Interviewer: The target is At2g43970/F6E13.10, from Acidithiobacillus ferrooxidans.

Target sequence: MRTEKDKGLINKSADCADLLSNSLQAMVSADDLLLGEMAAALLNDARVLNNKLERIRYLVTSATEGDAG

Starting minibinder: DLLKELDELFDEAEKKIKERKKSAEGGSGDIYKKVSLDNIVTKSYIRLGKRLKEAYKKAAESDDEDDEKEAKALKKALKSIKKNLKELLQ

Every structure and binding outcome here comes from prediction rather than measurement.

What do the binder substitutions K33→L, S44→E, L52→F and L74→V do in the first round?

Designer: The modelled interaction gets much weaker. In the starting design, our reference, binder K33 forms salt bridges with target D18 and E54, which leucine cannot make. The variant has no reliable placement, though, and any of the four substitutions could be responsible.

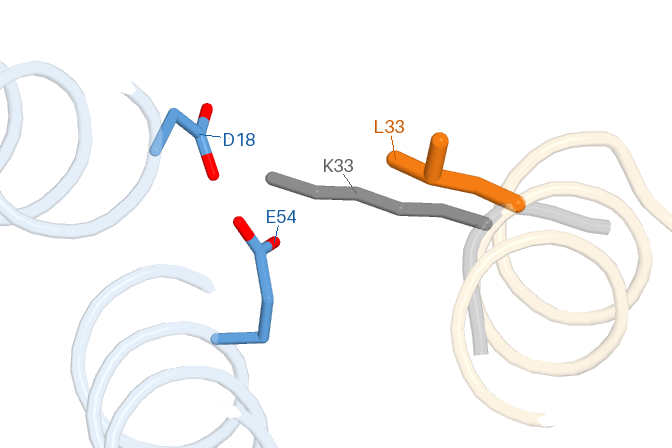
K33→L overlaid on the reference pose near target D18 and E54, with the old side chain gray, the new one orange and target residues blue. Only one of the repeated predictions is pictured each time, with dashes for its possible hydrogen bonds; only those that persist from model to model count as bonds in the text.

Interviewer: What about K33→Y, R47→A, L52→N and S80→T?

Designer: Again the modelled interaction is far weaker, and the new contacts are uncertain. Tyrosine lacks the lysine's charge, and polar asparagine may suit target L33 less than leucine does, but neither effect is isolated.

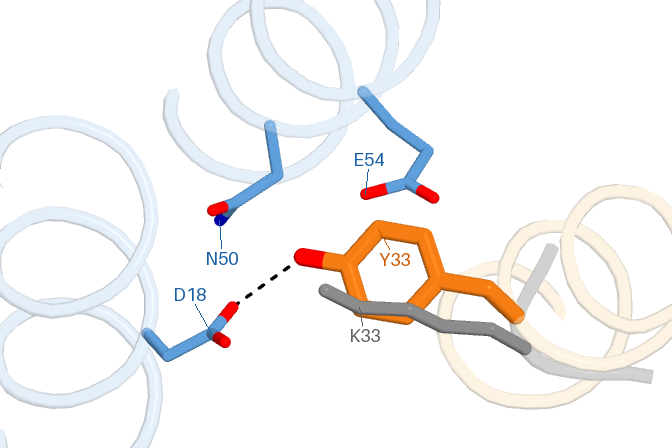
K33→Y with target D18, N50 and E54.

Interviewer: And L37→Y with D38→Q?

Designer: This pair weakens the modelled interaction. The tyrosine keeps leucine's contact with target N50 and adds a hydrogen bond to target D18. Glutamine only rests against target R47, where aspartate forms a salt bridge, and that loss may outweigh the gain.

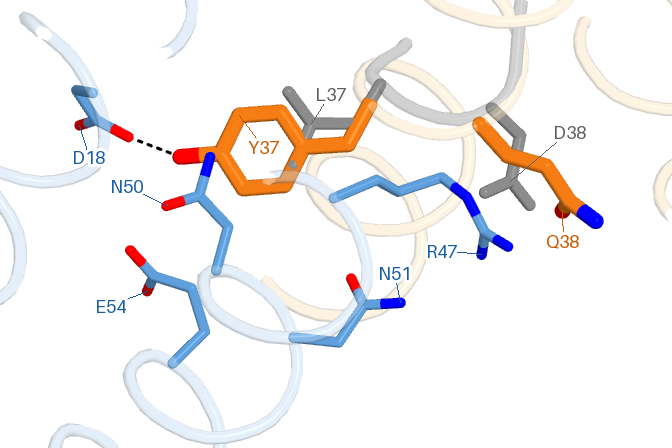
L37→Y and D38→Q with target D18, R47 and N50.

Interviewer: How do D30→M, V41→Q, L48→Y and A55→M fare?

Designer: The modelled interaction becomes much weaker, with no dependable pose. In the reference, binder V41 lies against target L43, N44 and R47, and binder L48 against target V28, G36 and E37. Added polarity or bulk could disturb that packing.

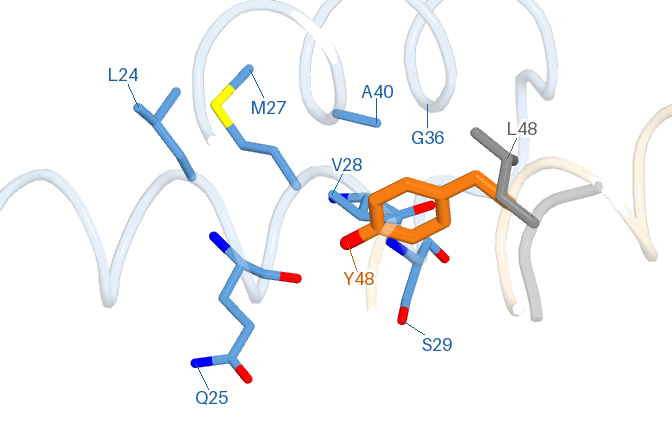
L48→Y overlaid on the reference pose near target V28, G36 and A40.

Interviewer: What does R51→L do alone?

Designer: It makes the modelled interaction far weaker. Binder R51, on helix 2, touches target L33 and hydrogen-bonds to the backbone of target A30 in a loop. Leucine's side chain cannot make that bond, a plausible cause, although its own placement is unresolved.

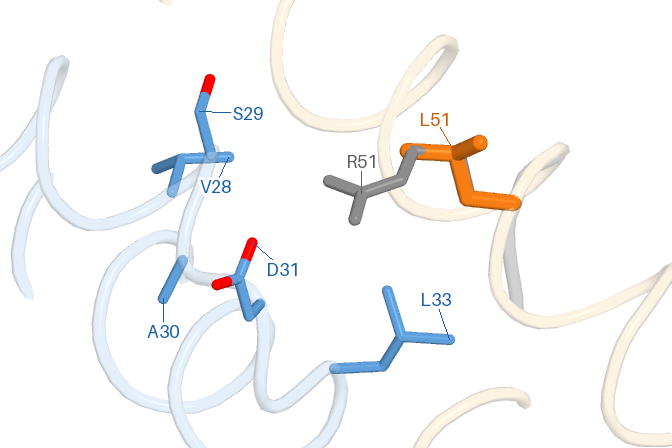
R51→L overlaid on the reference pose near target A30 and L33.

Interviewer: And L88→F, on helix 3?

Designer: A much weaker modelled interaction results. The leucine sits against target R47, and a larger, rigid ring may fit poorly there, but no trustworthy pose confirms this.

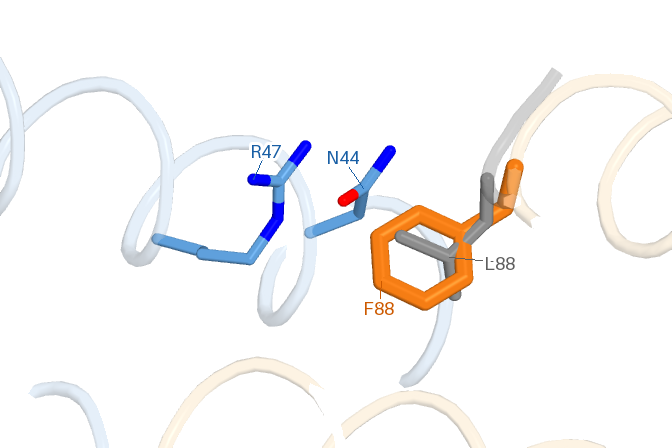
L88→F with target N44 and R47.

Interviewer: What happens with K34→L and R51→V?

Designer: The modelled interaction weakens sharply, leaving the binder's position uncertain. Removing the lysine should ease repulsion from target R47, but valine, like leucine earlier, cannot replace the arginine's bond to target A30.

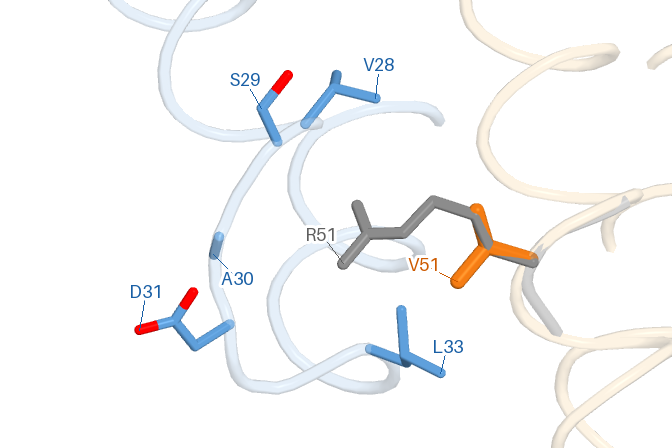
R51→V overlaid on the reference pose near target A30 and L33.

Interviewer: How about S44→D?

Designer: That alone leaves the modelled interaction far weaker. The small serine on helix 2 lies against target V28. The variant cannot be placed reliably, but burying a charge beside that hydrophobic residue is probably costly, which also fits the round containing S44→E.

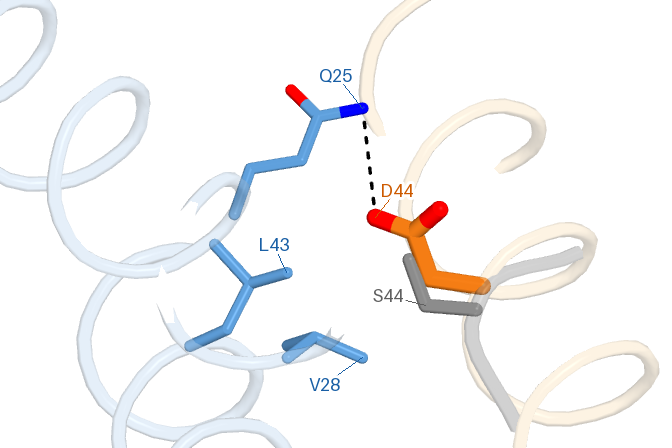
S44→D with target Q25, V28 and L43.

Interviewer: What comes of S44→V, Y45→Q, R51→W and L88→Y?

Designer: The modelled interaction is much weaker, and no clear arrangement emerges. Binder Y45 and R51 normally hydrogen-bond to the target backbone at A40 and A30. Both are replaced while position 88 again receives a ring, so several causes are possible.

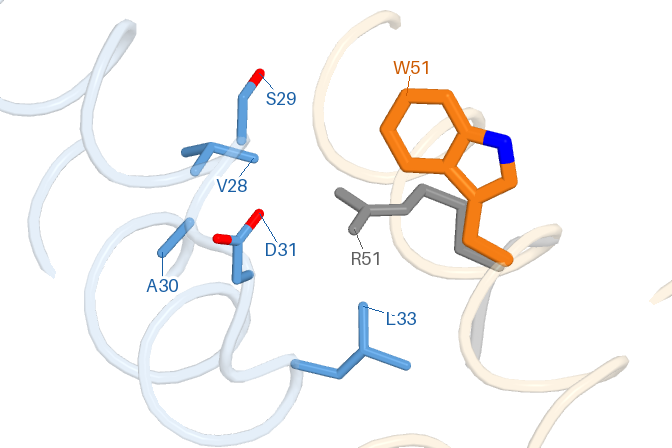
R51→W overlaid on the reference pose near target A30 and L33.

Interviewer: And A55→M with A77→H?

Designer: Together they greatly weaken the modelled interaction. Binder A55 grazes target L33, and binder A77 sits against target E37. Larger side chains may crowd these spots, though the new geometry is too uncertain to tell.

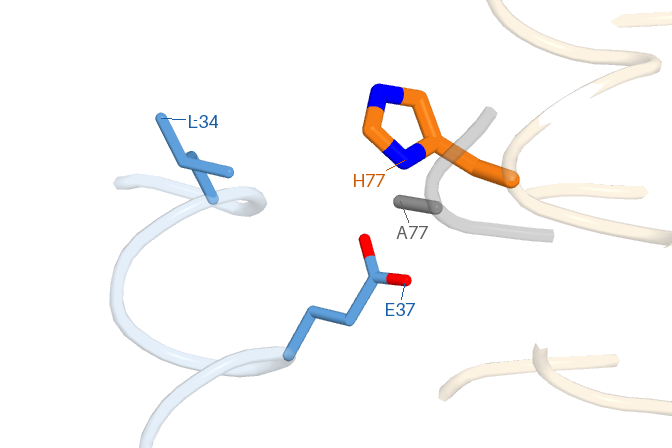
A77→H with target L34 and E37.

Interviewer: What does D30→L give?

Designer: The modelled interaction gets stronger. The aspartate on helix 2 sits near target E54, another negative charge, whereas leucine nestles against target E54 and Y58. Exchanging repulsion for packing likely explains the gain. Binder Y45 also picks up contact with target N44, and this variant becomes the reference.

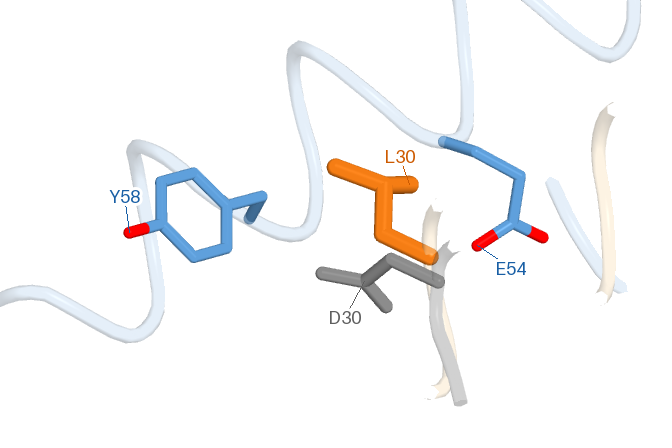
D30→L with target E54 and Y58.

Interviewer: From there, what about L37→N and S80→R?

Designer: They strengthen the modelled interaction, and both carry forward. Leucine 37 touches target R47 and N50; asparagine keeps the N50 contact and hydrogen-bonds to target N51, as binder D38 now does too. On helix 3, arginine replaces serine's hydrogen bond to target E37 with packing and a salt bridge. Either substitution could drive the gain, which comes despite binder K33 losing its bridge to target E54 and binder Y45 its bond to target A40.

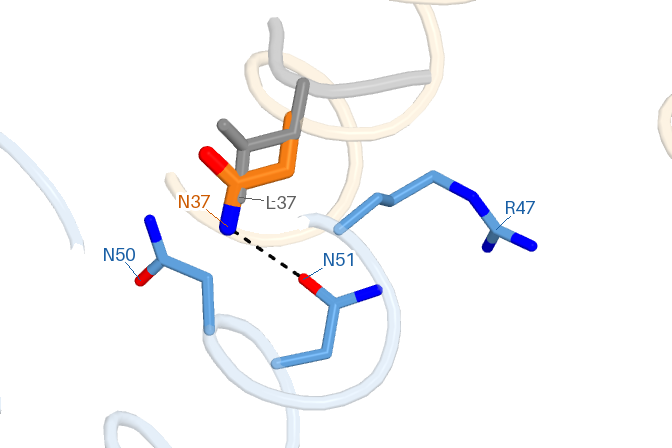
L37→N with target R47, N50 and N51.

Interviewer: How does the round with K34→I, I40→N, L52→I and E70→R go?

Designer: The modelled interaction grows stronger, making this the new reference. Isoleucine 34 lies against target N51 and R55, where lysine only brushes N51. Binder N40 largely withdraws from target Q25, which now hydrogen-bonds to binder S44. Binder I52 retains contact with target L33 and E37, binder R70 just reaches L33, and binder Y45 regains its backbone bond. The added packing at 34 may help, but the four share the credit.

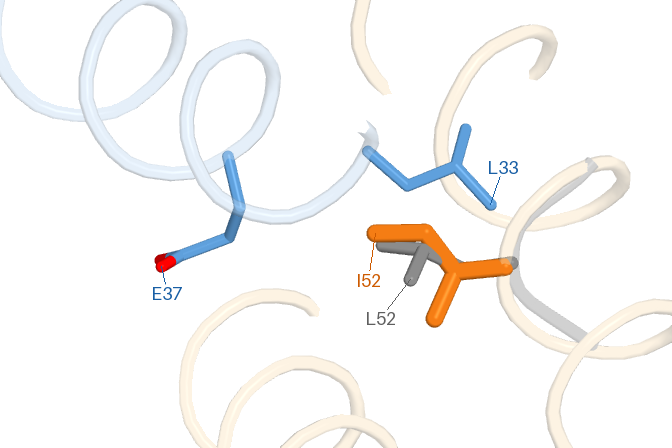
L52→I with target L33 and E37.

Interviewer: What follows from R47→A and L48→Q in the binder?

Designer: A weaker modelled interaction. The arginine has only a glancing contact with target Q25 to lose. Glutamine gains a hydrogen bond to the backbone of target L33 but gives up leucine's contact with target V28, suggesting that hydrophobic packing matters more here.

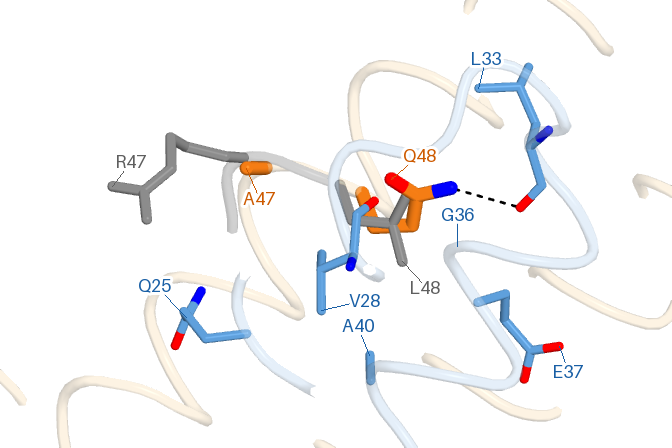
L48→Q and R47→A with target Q25, V28, L33, G36 and E37.

Interviewer: And D38→E, R70→K, A77→K and R80→D?

Designer: The modelled interaction gets far weaker. Binder E38 preserves the links to target R47 and N51, and binder K70 loses only a marginal contact. Binder K77 gains a salt bridge to target E37, but D80 swaps arginine's bridge to that residue for a like charge. This reversal is a likely contributor, although it is not isolated.

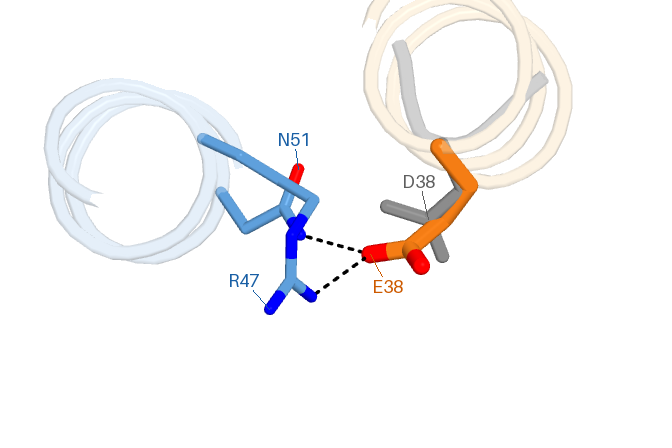
D38→E with target R47 and N51.

Interviewer: What about K33→E, I34→K, N37→I and D38→K?

Designer: These weaken the modelled interaction greatly. Binder positions 33, 34 and 37 all lose steady contact, including the salt bridge to target D18 and a hydrogen bond to target N51. Lysine 38 puts a positive charge beside target R47. The charge pattern apparently no longer complements the target's.

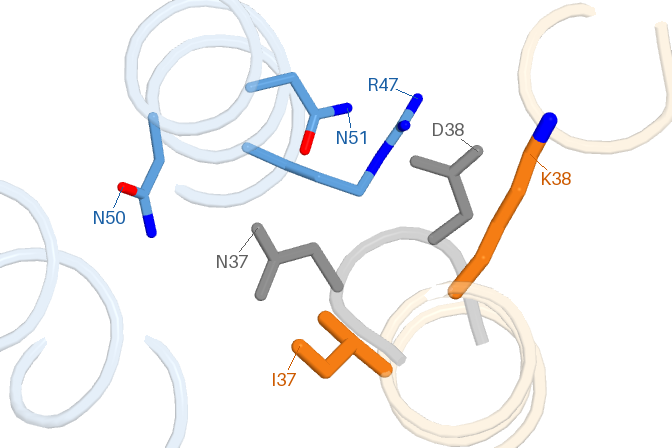
D38→K and N37→I with target R47, N50 and N51.

Interviewer: What does binder R47→K do?

Designer: The modelled interaction stays about the same, and the reference stands. Arginine only skims target Q25 and lysine makes no lasting contact, so little seems to be at stake.

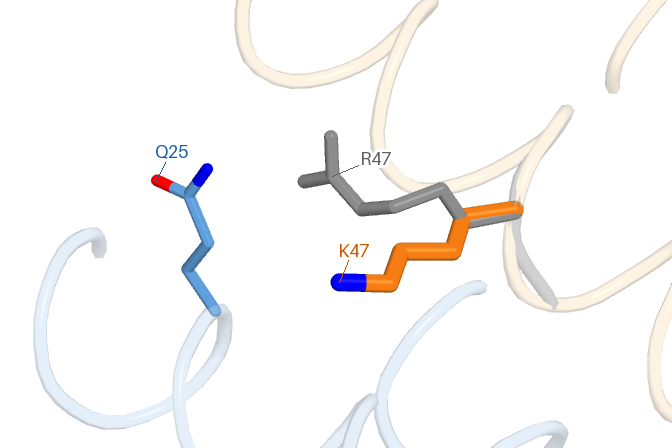
Binder R47→K with target Q25.

Interviewer: And L88→V?

Designer: There is essentially no change in the modelled interaction, so leucine stays. Valine keeps the contact with target R47 and adds target N44, which also hydrogen-bonds to binder E87. The extra contacts bring no evident benefit, but a smaller aliphatic side chain appears tolerated.

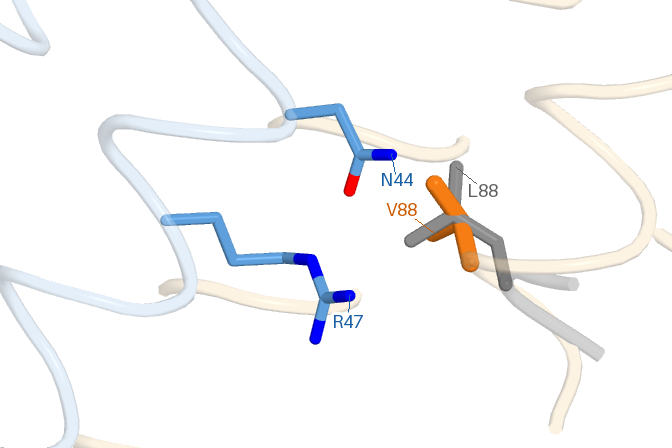
L88→V with target N44 and R47.

Interviewer: Which design is best overall?

Designer: The one carrying D30→L, K34→I, L37→N, I40→N, L52→I, E70→R and S80→R. Its modelled interaction is far stronger than the starting design's, and its interface is predicted with confidence.

Final sequence: DLLKELDELFDEAEKKIKERKKSAEGGSGLIYKIVSNDNNVTKSYIRLGKRIKEAYKKAAESDDEDDEKRAKALKKALKRIKKNLKELLQ

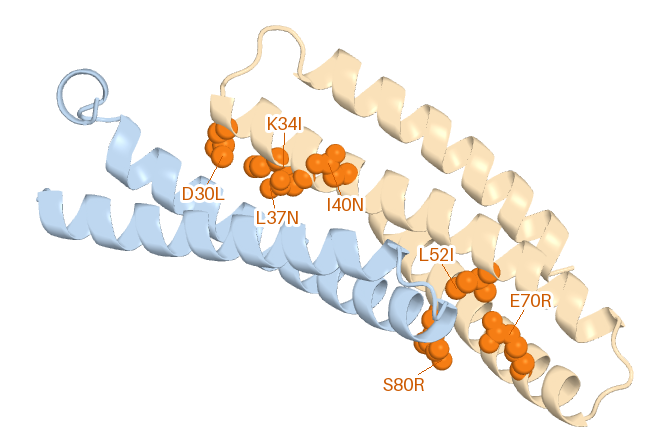
The final complex, with the target pale blue, the binder pale orange and side chains that differ from the start as orange spheres.

Interviewer: What does this target want from a binder?

Designer: Along binder helix 2, the predictions favor hydrophobic residues at 30 and 34 against target N51, E54, R55 and Y58. They favor lysine at 33 for target D18, asparagine at 37 for target N51, and an acid at 38 for target R47. Farther along, they favor aliphatic packing at 41, 48 and 52, a small uncharged serine at 44, and tyrosine 45 and arginine 51 to reach the target backbone.

On helix 3, they favor alanine 73 and leucine 74 against target L34, a small residue at 77 and a positive one at 80 beside target E37, and leucine or valine at 88.

Single substitutions argue against aspartate at 30 or 44, leucine at 51 and phenylalanine at 88. With less certainty, because those substitutions come in groups, the predictions also favor keeping 48 nonpolar and avoiding like charges opposite target D18, E37 and R47.